Reshaping a nanobody against UPF0102 protein NLF92_03020

Target, from Alteromonadaceae: MAQNNAQFAYARGLLVEQKVARYLQSKGLILVTQNFSAKCGEIDLVMRDKATWVFVEVKYRKKGSHGTALEQFTAQKRRKLTAAIYVFMAKYNLNPNHVEHRIDLVAIDGNKARWLTSI

Starting nanobody: EVQLQASGGGFVQPGGSLRLSCAASGYTSNFLEMGWFRQAPGKEREFVSAIDLYDPGITYYADSVKGRFTISRDNSKNTVYLQMNSLRAEDTATYYCAPFVIERTSPGSGPYDYWGQGTQVTVSS

Computed backbone of the complex, before any changes:
């Protein structure tokens, strides 16, 4: 019973990132990589919007919690994401002072995903 | 605005079959999948099945219905179906269809969790 619930959430979560990527591509963004991982954190999607690098967090509301997915994107989680972004930029020789970049959030609550840019 | 209409429920004996239909008034590019959910009295709403709207060969099933239920889509009729075979008493529930939707939003967007009316499936001897 608990295993089935976890499998449902995991399976839907994995496929939601792929669906989000397809949607963002249909809006003109270019997918560069998925699931970039560093010791300090992880980036769900790395995309381009023309010359701008777009780092996308896909966030579900935690099961059984009271806050929306947006409200659960805490300052601590943002700091970990930002650290991973700078690891990515260093690895790919991107100077953050010279390269336009932003963080977008796709916040998922129930059967609805909200795309919030430049958070 | 797209409206979804679930239909096809009824009374059936154990081992029987029903086909549910979910008709949509239209598509938008922000629908990612269509899904079936069910809720029995006193229980939480649970996932039953879903179909990807970009690649309809990609389908998902709850473990409790795998091998018995089949989700499909008729592109010409803008309709998603749930074929339910080998029905059991525990399948008794109100069944709902709903899209998984993505959209750009601004701060202060209101509630968006519309389930609509469901269709009752009752499995009893």
């Amino acid at each position: 019973m608990a295993q089935n619930n976890a499998q449902f959430a995991y399976a839907r979560g994995l496929l939601v990132e792929q669906k989000v990527a397809r949607y963002l591509q249909s809006k003109g963004l270019i997918l560069v990589t998925q699931n970039f991982s560093a010791k300090c954190g992880e980036i769900d999607l790395v995309m381009r919007d023309k010359a701008t690098w777009v780092f996308v967090e896909v966030k579900y509301r935690k099961k059984g919690s009271h806050g929306t997915a947006l409200e659960q994107f805490t300052a601590q989680k943002r700091r970990k994401l930002t650290a991973a972004i700078y690891v990515f930029m260093a690895k790919y020789n991107l100077n953050p002072n010279h390269v336009e970049h932003r963080i977008d959030l796709v916040a998922i609550d129930g059967n609805k995903a909200r795309w919030l840019t430049s958070i | 605005e797209v409206q979804l209409q679930a239909s096809g429920g009824g009374f059936v004996q154990p081992g029987g079959s029903l086909r549910l239909s979910c008709a949509a008034s239209g598509y938008t590019s922000n629908f990612l999948e269509m899904g079936w959910f069910r809720q029995a009295p006193g229980k939480e709403r649970e996932f039953v099945s879903a179909i990807d709207l970009y690649d309809p060969g990609i389908t998902y099933y709850a473990d409790s219905v795998k091998g018995r239920f089949t989700i499909s889509r008729d592109n010409s009729k803008n309709t998603v179906y749930l074929q339910m075979n080998s029905l059991r008493a525990e399948d008794t529930a109100t069944y709902y269809c709903a899209p998984f939707v993505i959209e750009r939003t601004s701060p202060g967007s209101g509630p968006y969790d519309y389930w609509g009316q469901g269709t009752q499936v009752t499995v009893s001897s």

The nanobody lies against a target helix bearing Lys19, Val20, Arg22 and Tyr23, while its CDR3 loop pairs with the target strand from Lys112 to Trp115. Every structure and every verdict on binding is computed, not measured.

Numbering is sequential along each chain, not by an antibody scheme. Mutated residues are the binder's, and the partners they touch are the target's. Each step modifies the reference, the best design so far.

Problem 1. Glutamate 33 to glutamine alters a CDR1 residue salt-bridged to Arg12 and Lys19. Phenylalanine 100 to threonine alters a CDR3 ring resting on Val16, Ile108 and Asn111 through Ala113. Does this tend to improve or spoil binding?

Solution. It is predicted to spoil it badly, and no reliable pose emerges. Losing the charge, the large ring or both could be responsible.

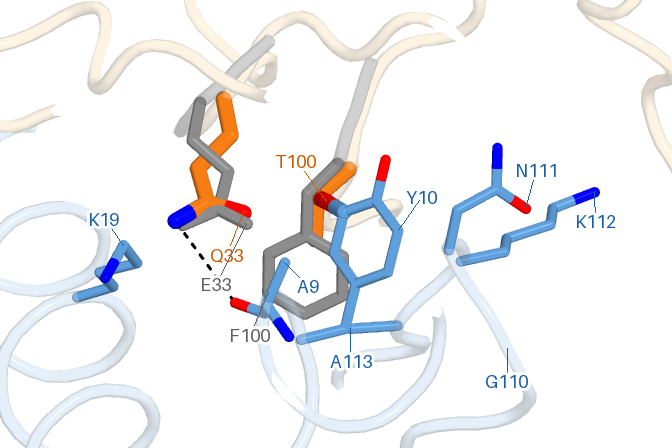
Phenylalanine 100 to threonine and glutamate 33 to glutamine near target Lys19 and Asn111, with old side chains gray, new ones orange and target residues blue. The close-ups each come from a single predicted structure, whose polar contacts are dashed; the text counts only contacts that most of the models share.

Problem 2. Isoleucine 102 to glutamine and tyrosine 112 to aspartate both fall in CDR3. The isoleucine nestles against Val20, Tyr23 and Ala113, and the tyrosine against Lys112. Does the variant outperform the reference?

Solution. No, it is predicted to underperform greatly and cannot be placed with confidence. A polar amide probably suits the greasy patch between helix and strand poorly, though the aspartate may contribute.

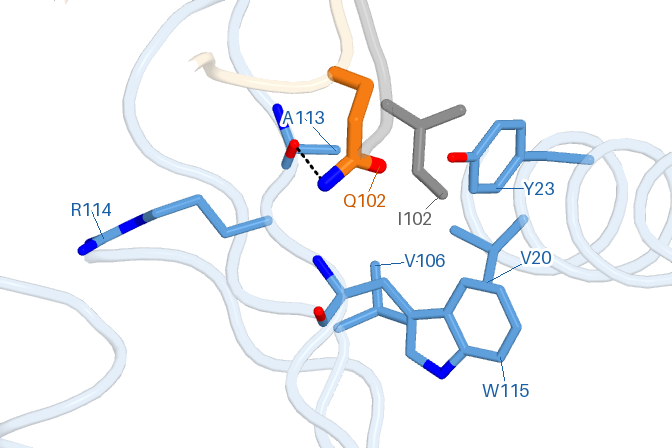
Isoleucine 102 to glutamine, with target Val20, Tyr23 and Ala113.

Problem 3. In CDR2, Tyr54 leans on Arg22 and Asp55 grazes it. Characterise the effect of tyrosine 54 to isoleucine with aspartate 55 to asparagine.

Solution. Unfavourable: predicted binding suffers. Ile54 touches Lys19 and Arg22, and Asn55 hydrogen-bonds to Arg22, but the binder's Asp52 loses its salt bridge to that arginine. Removing an acid beside two basic residues may be costly.

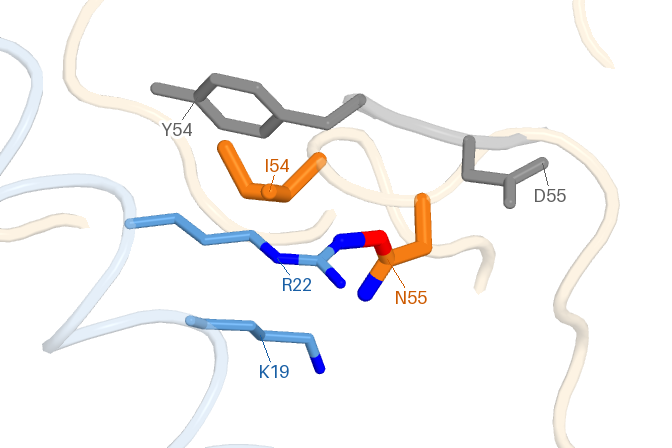
Tyrosine 54 to isoleucine and aspartate 55 to asparagine, with target Lys19 and Arg22.

Problem 4. Leu32 rests on Tyr23, and Tyr112 on Lys112. Do leucine 32 to isoleucine and tyrosine 112 to glutamate help or harm binding?

Solution. They help, by prediction, and the variant becomes the reference. Ile32 reaches both Lys19 and Tyr23, Glu112 only brushes the target, and the binder's Phe37 and Ala50 gain contact with Phe8. Better packing or added negative charge near a basic surface could explain the gain.

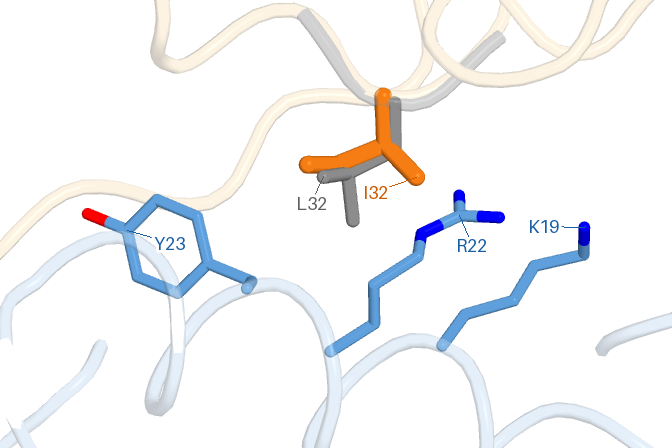
Leucine 32 to isoleucine, with target Lys19, Arg22 and Tyr23.

Problem 5. Ile58 in CDR2 has no lasting contact, while Ile102 sits against Val20, Tyr23 and Ala113. Does isoleucine 58 to tyrosine with isoleucine 102 to asparagine beat the reference?

Solution. No, it is expected to bind far worse, and its pose is uncertain. A polar residue at 102 is again the likelier cause, since position 58 had little contact to lose.

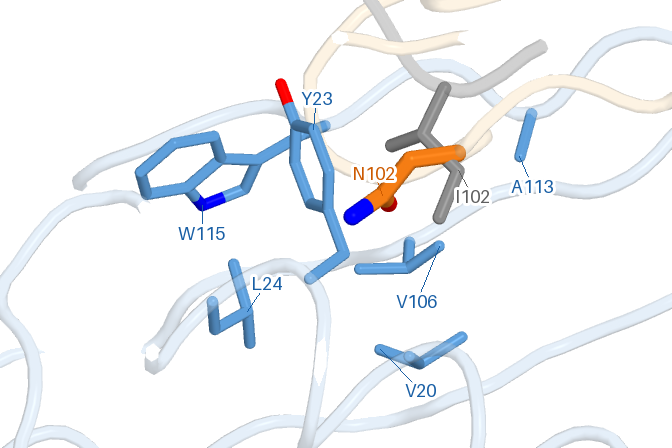
Isoleucine 102 to asparagine, laid onto the reference pose, with target Val20, Tyr23 and Ala113.

Problem 6. The backbone of Pro99 hydrogen-bonds to Asn111, and Ile102 occupies its usual patch. Characterise proline 99 to isoleucine with isoleucine 102 to threonine.

Solution. Strongly unfavourable: predicted binding falls, with no dependable pose. Threonine keeps isoleucine's branching but is smaller and more polar. Losing the proline may also loosen CDR3.

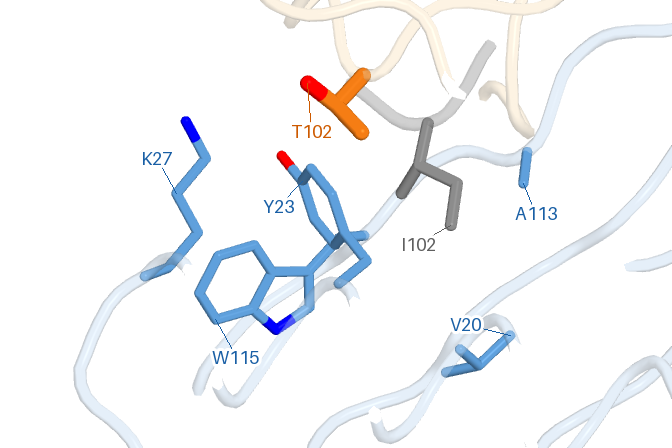
Isoleucine 102 to threonine, laid onto the reference pose, with target Val20, Tyr23 and Trp115.

Problem 7. Glu103 salt-bridges to Lys112 and pairs its backbone with Ala113 and Trp115, while the backbone of Tyr114 bonds to Asn111. Do glutamate 103 to arginine and tyrosine 114 to phenylalanine improve or spoil binding?

Solution. They are predicted to spoil it severely. Arg103 keeps the backbone pairing but loses the salt bridge, and Phe114 merely skims Lys112. A positive charge beside that lysine is plausibly repelled.

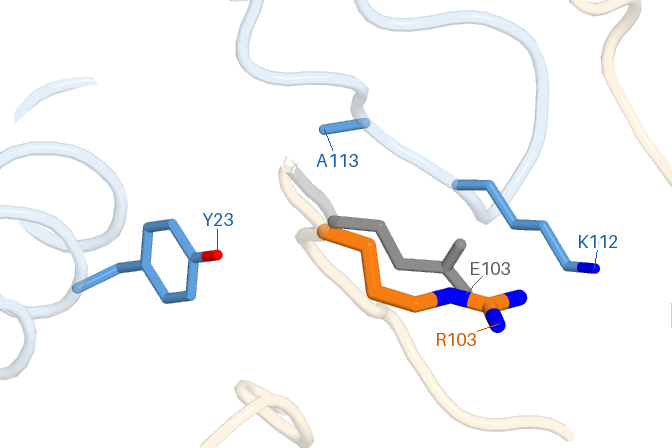
Glutamate 103 to arginine, with target Tyr23, Lys112 and Ala113.

Problem 8. Glu33 now touches Tyr10 and salt-bridges to Lys19. Thr105 touches Arg114 and Leu116, with its backbone bonded to Trp115. Does glutamate 33 to phenylalanine with threonine 105 to alanine outperform the reference?

Solution. Yes, it outperforms in the prediction and is carried forward. Phe33 lies against Phe8 and Lys19, and Ala105 keeps the backbone pairing and Leu116 contact. The binder's Asp55 gains salt bridges to Lys19 and Arg22, although its Asp52 loses one to Arg22. Position 33 may profit from nonpolar packing while another acid serves the lysine.

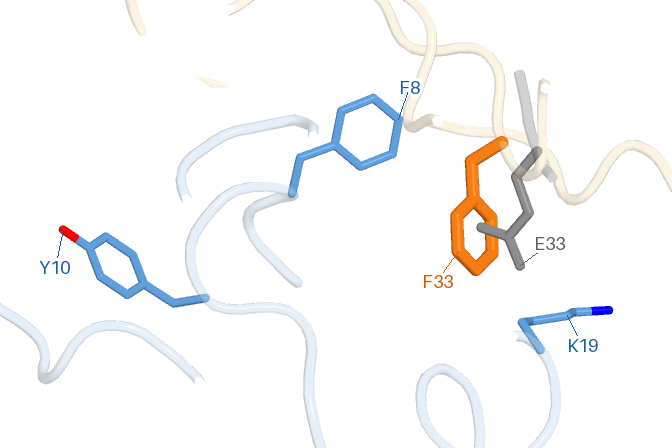
Glutamate 33 to phenylalanine, with target Phe8, Tyr10 and Lys19.

Problem 9. Ile32 presses on Lys19, and Glu103 retains its salt bridge and strand pairing. Characterise isoleucine 32 to glutamine with glutamate 103 to valine.

Solution. Very unfavourable: modelled binding drops, and no convincing pose appears. Lost nonpolar packing and lost charge are both plausible causes.

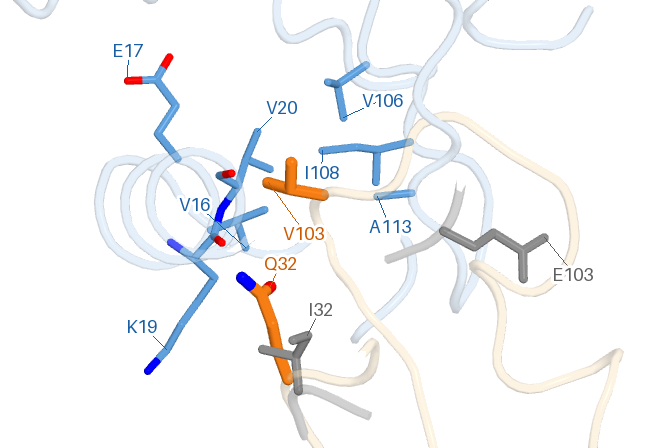
Glutamate 103 to valine and isoleucine 32 to glutamine, laid onto the reference pose, with target Val16, Lys19 and Val20.

Problem 10. Ile102 contacts Lys19, Val20, Tyr23 and Ala113, while Ser109 just reaches Arg114. Do isoleucine 102 to serine and serine 109 to asparagine help or harm?

Solution. They are predicted to do great harm, leaving the pose unresolved. Serine probably leaves the hydrophobic patch unfilled, though no step changes position 102 alone.

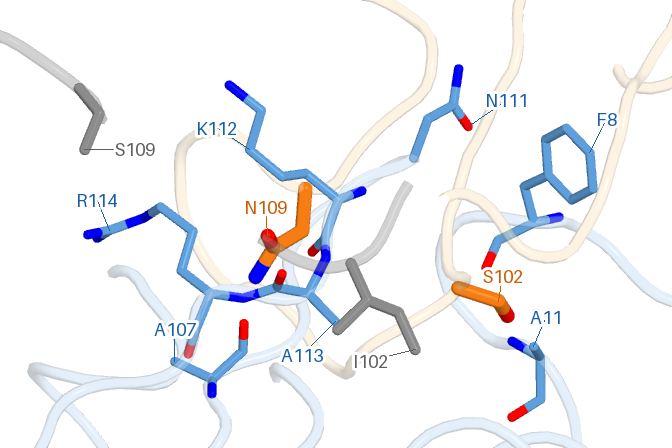
Isoleucine 102 to serine and serine 109 to asparagine, laid onto the reference pose, with target Lys112, Ala113 and Arg114.

Problem 11. Gly35 grazes Phe8, and the backbone of Gly110 bonds to Lys112. Does glycine 35 to valine with glycine 110 to serine outdo the reference?

Solution. No, they are predicted to perform alike, so the reference stays. Val35 has no steady partner, and Ser110 brushes Lys112 and Arg114. Contacts gained along the target strand may offset those lost at Phe8 and Lys19.

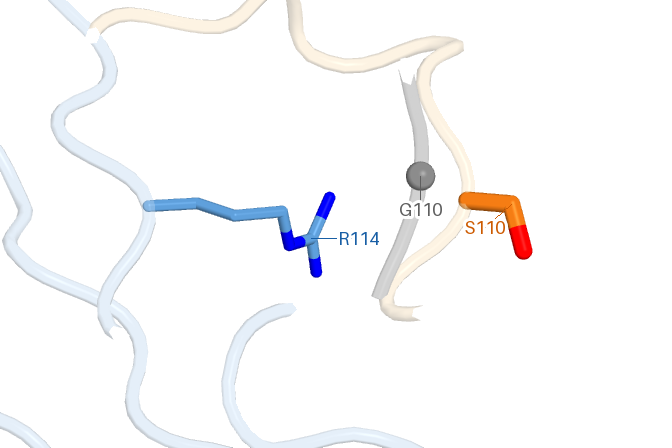
Glycine 110 to serine, with target Arg114.

Problem 12. Pro99 lightly touches Phe8 and Asn111, and Gly110 bonds to Lys112. Characterise proline 99 to isoleucine with glycine 110 to proline.

Solution. Markedly unfavourable: predicted binding suffers and the nanobody adopts a different pose. Ile99 only grazes Phe8, and Pro110 has no stable contact. Both mutations change backbone flexibility, so CDR3 may be distorted.

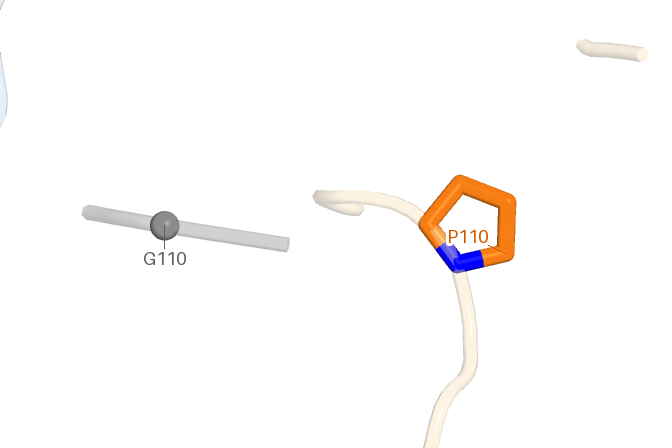
Glycine 110 to proline, with the old binder laid onto the new pose and no target residue near enough to draw.

Problem 13. Met34 skims Phe8. Arg104 rests on Trp115, with a backbone bond to Tyr23. Do methionine 34 to arginine and arginine 104 to isoleucine improve or spoil binding?

Solution. They are expected to spoil it greatly. Ile104 keeps Trp115 but loses the Tyr23 bond, Arg34 finds no partner, and several binder rings leave Phe8. Position 34 usually faces a nanobody's core, where a charge could be disruptive.

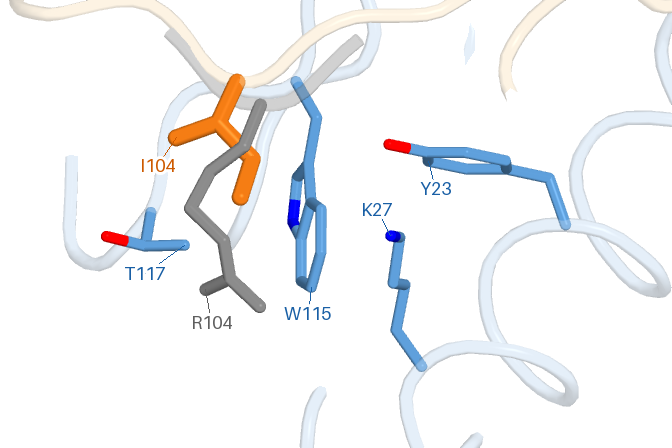
Arginine 104 to isoleucine, with target Tyr23 and Trp115.

Problem 14. Ile32 and Ile102 both touch Lys19, and Ile102 also meets Val20, Tyr23 and Ala113. Does isoleucine 32 to leucine with isoleucine 102 to leucine outperform the reference?

Solution. No, it is predicted to underperform. Leu102 keeps the hydrophobic patch but loses Lys19, which Leu32 now only brushes. Side-chain shape apparently matters at one or both positions.

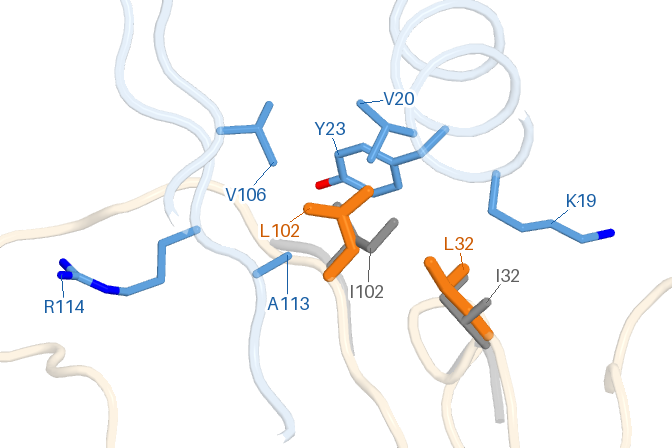
Isoleucine 102 to leucine and isoleucine 32 to leucine, with target Lys19, Val20 and Tyr23.

Problem 15. Phe33 contacts Phe8 and Lys19. Phe100 contacts Phe8, Val16, Ile108 and Asn111 through Ala113. Characterise phenylalanine 33 to leucine with phenylalanine 100 to tyrosine.

Solution. Favourable: predicted binding improves, giving a new reference. The pose shifts, and Leu33 meets Leu14 and Lys19. Tyr100 lies against Ala11, Leu14, Leu15 and Asn111 and hydrogen-bonds to the Ala11 backbone. The binder's Ser29 and Asn30 gain hydrogen bonds to Lys27, while its Asp55 loses both salt bridges. The new hydroxyl may anchor the target's loop, though its contribution is not isolated.

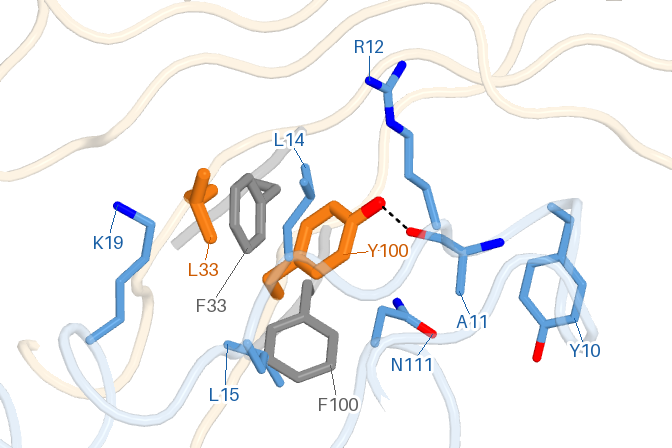
Phenylalanine 100 to tyrosine and phenylalanine 33 to leucine, with target Ala11, Leu14, Leu15 and Lys19.

This last variant is the best overall, with a confidently modelled interface and predicted binding far better than the start. It carries Ile32, Leu33, Tyr100, Ala105 and Glu112.

Final nanobody: EVQLQASGGGFVQPGGSLRLSCAASGYTSNFILMGWFRQAPGKEREFVSAIDLYDPGITYYADSVKGRFTISRDNSKNTVYLQMNSLRAEDTATYYCAPYVIERASPGSGPEDYWGQGTQVTVSS

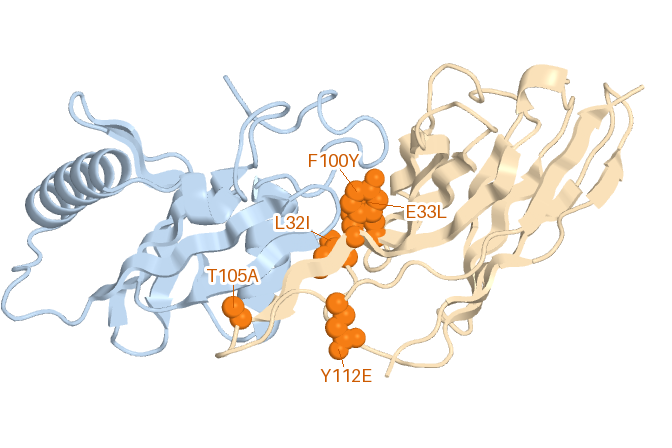
The final complex, with the target pale blue, the binder pale orange and side chains that differ from the start as orange spheres.

The predictions favour a binder whose CDR3 backbone, at positions 101, 103 and 105, pairs with the target from Asn111 to Trp115. They favour isoleucine at binder position 102 against target Val20, Tyr23 and Ala113, and an aromatic residue at 100, with tyrosine in the best design. Nonpolar side chains at binder positions 32 and 33 suit target Leu14, Leu15 and the stem of Lys19, while the binder's Asp52 and Tyr54 meet the basic helix face.

Because the mutations come in pairs, the warnings are inferences. The predictions argue against polar residues at binder position 102, removing the acids at 55 or 103, placing a charge at 34, and disturbing CDR3 by replacing Pro99 or introducing proline at 110.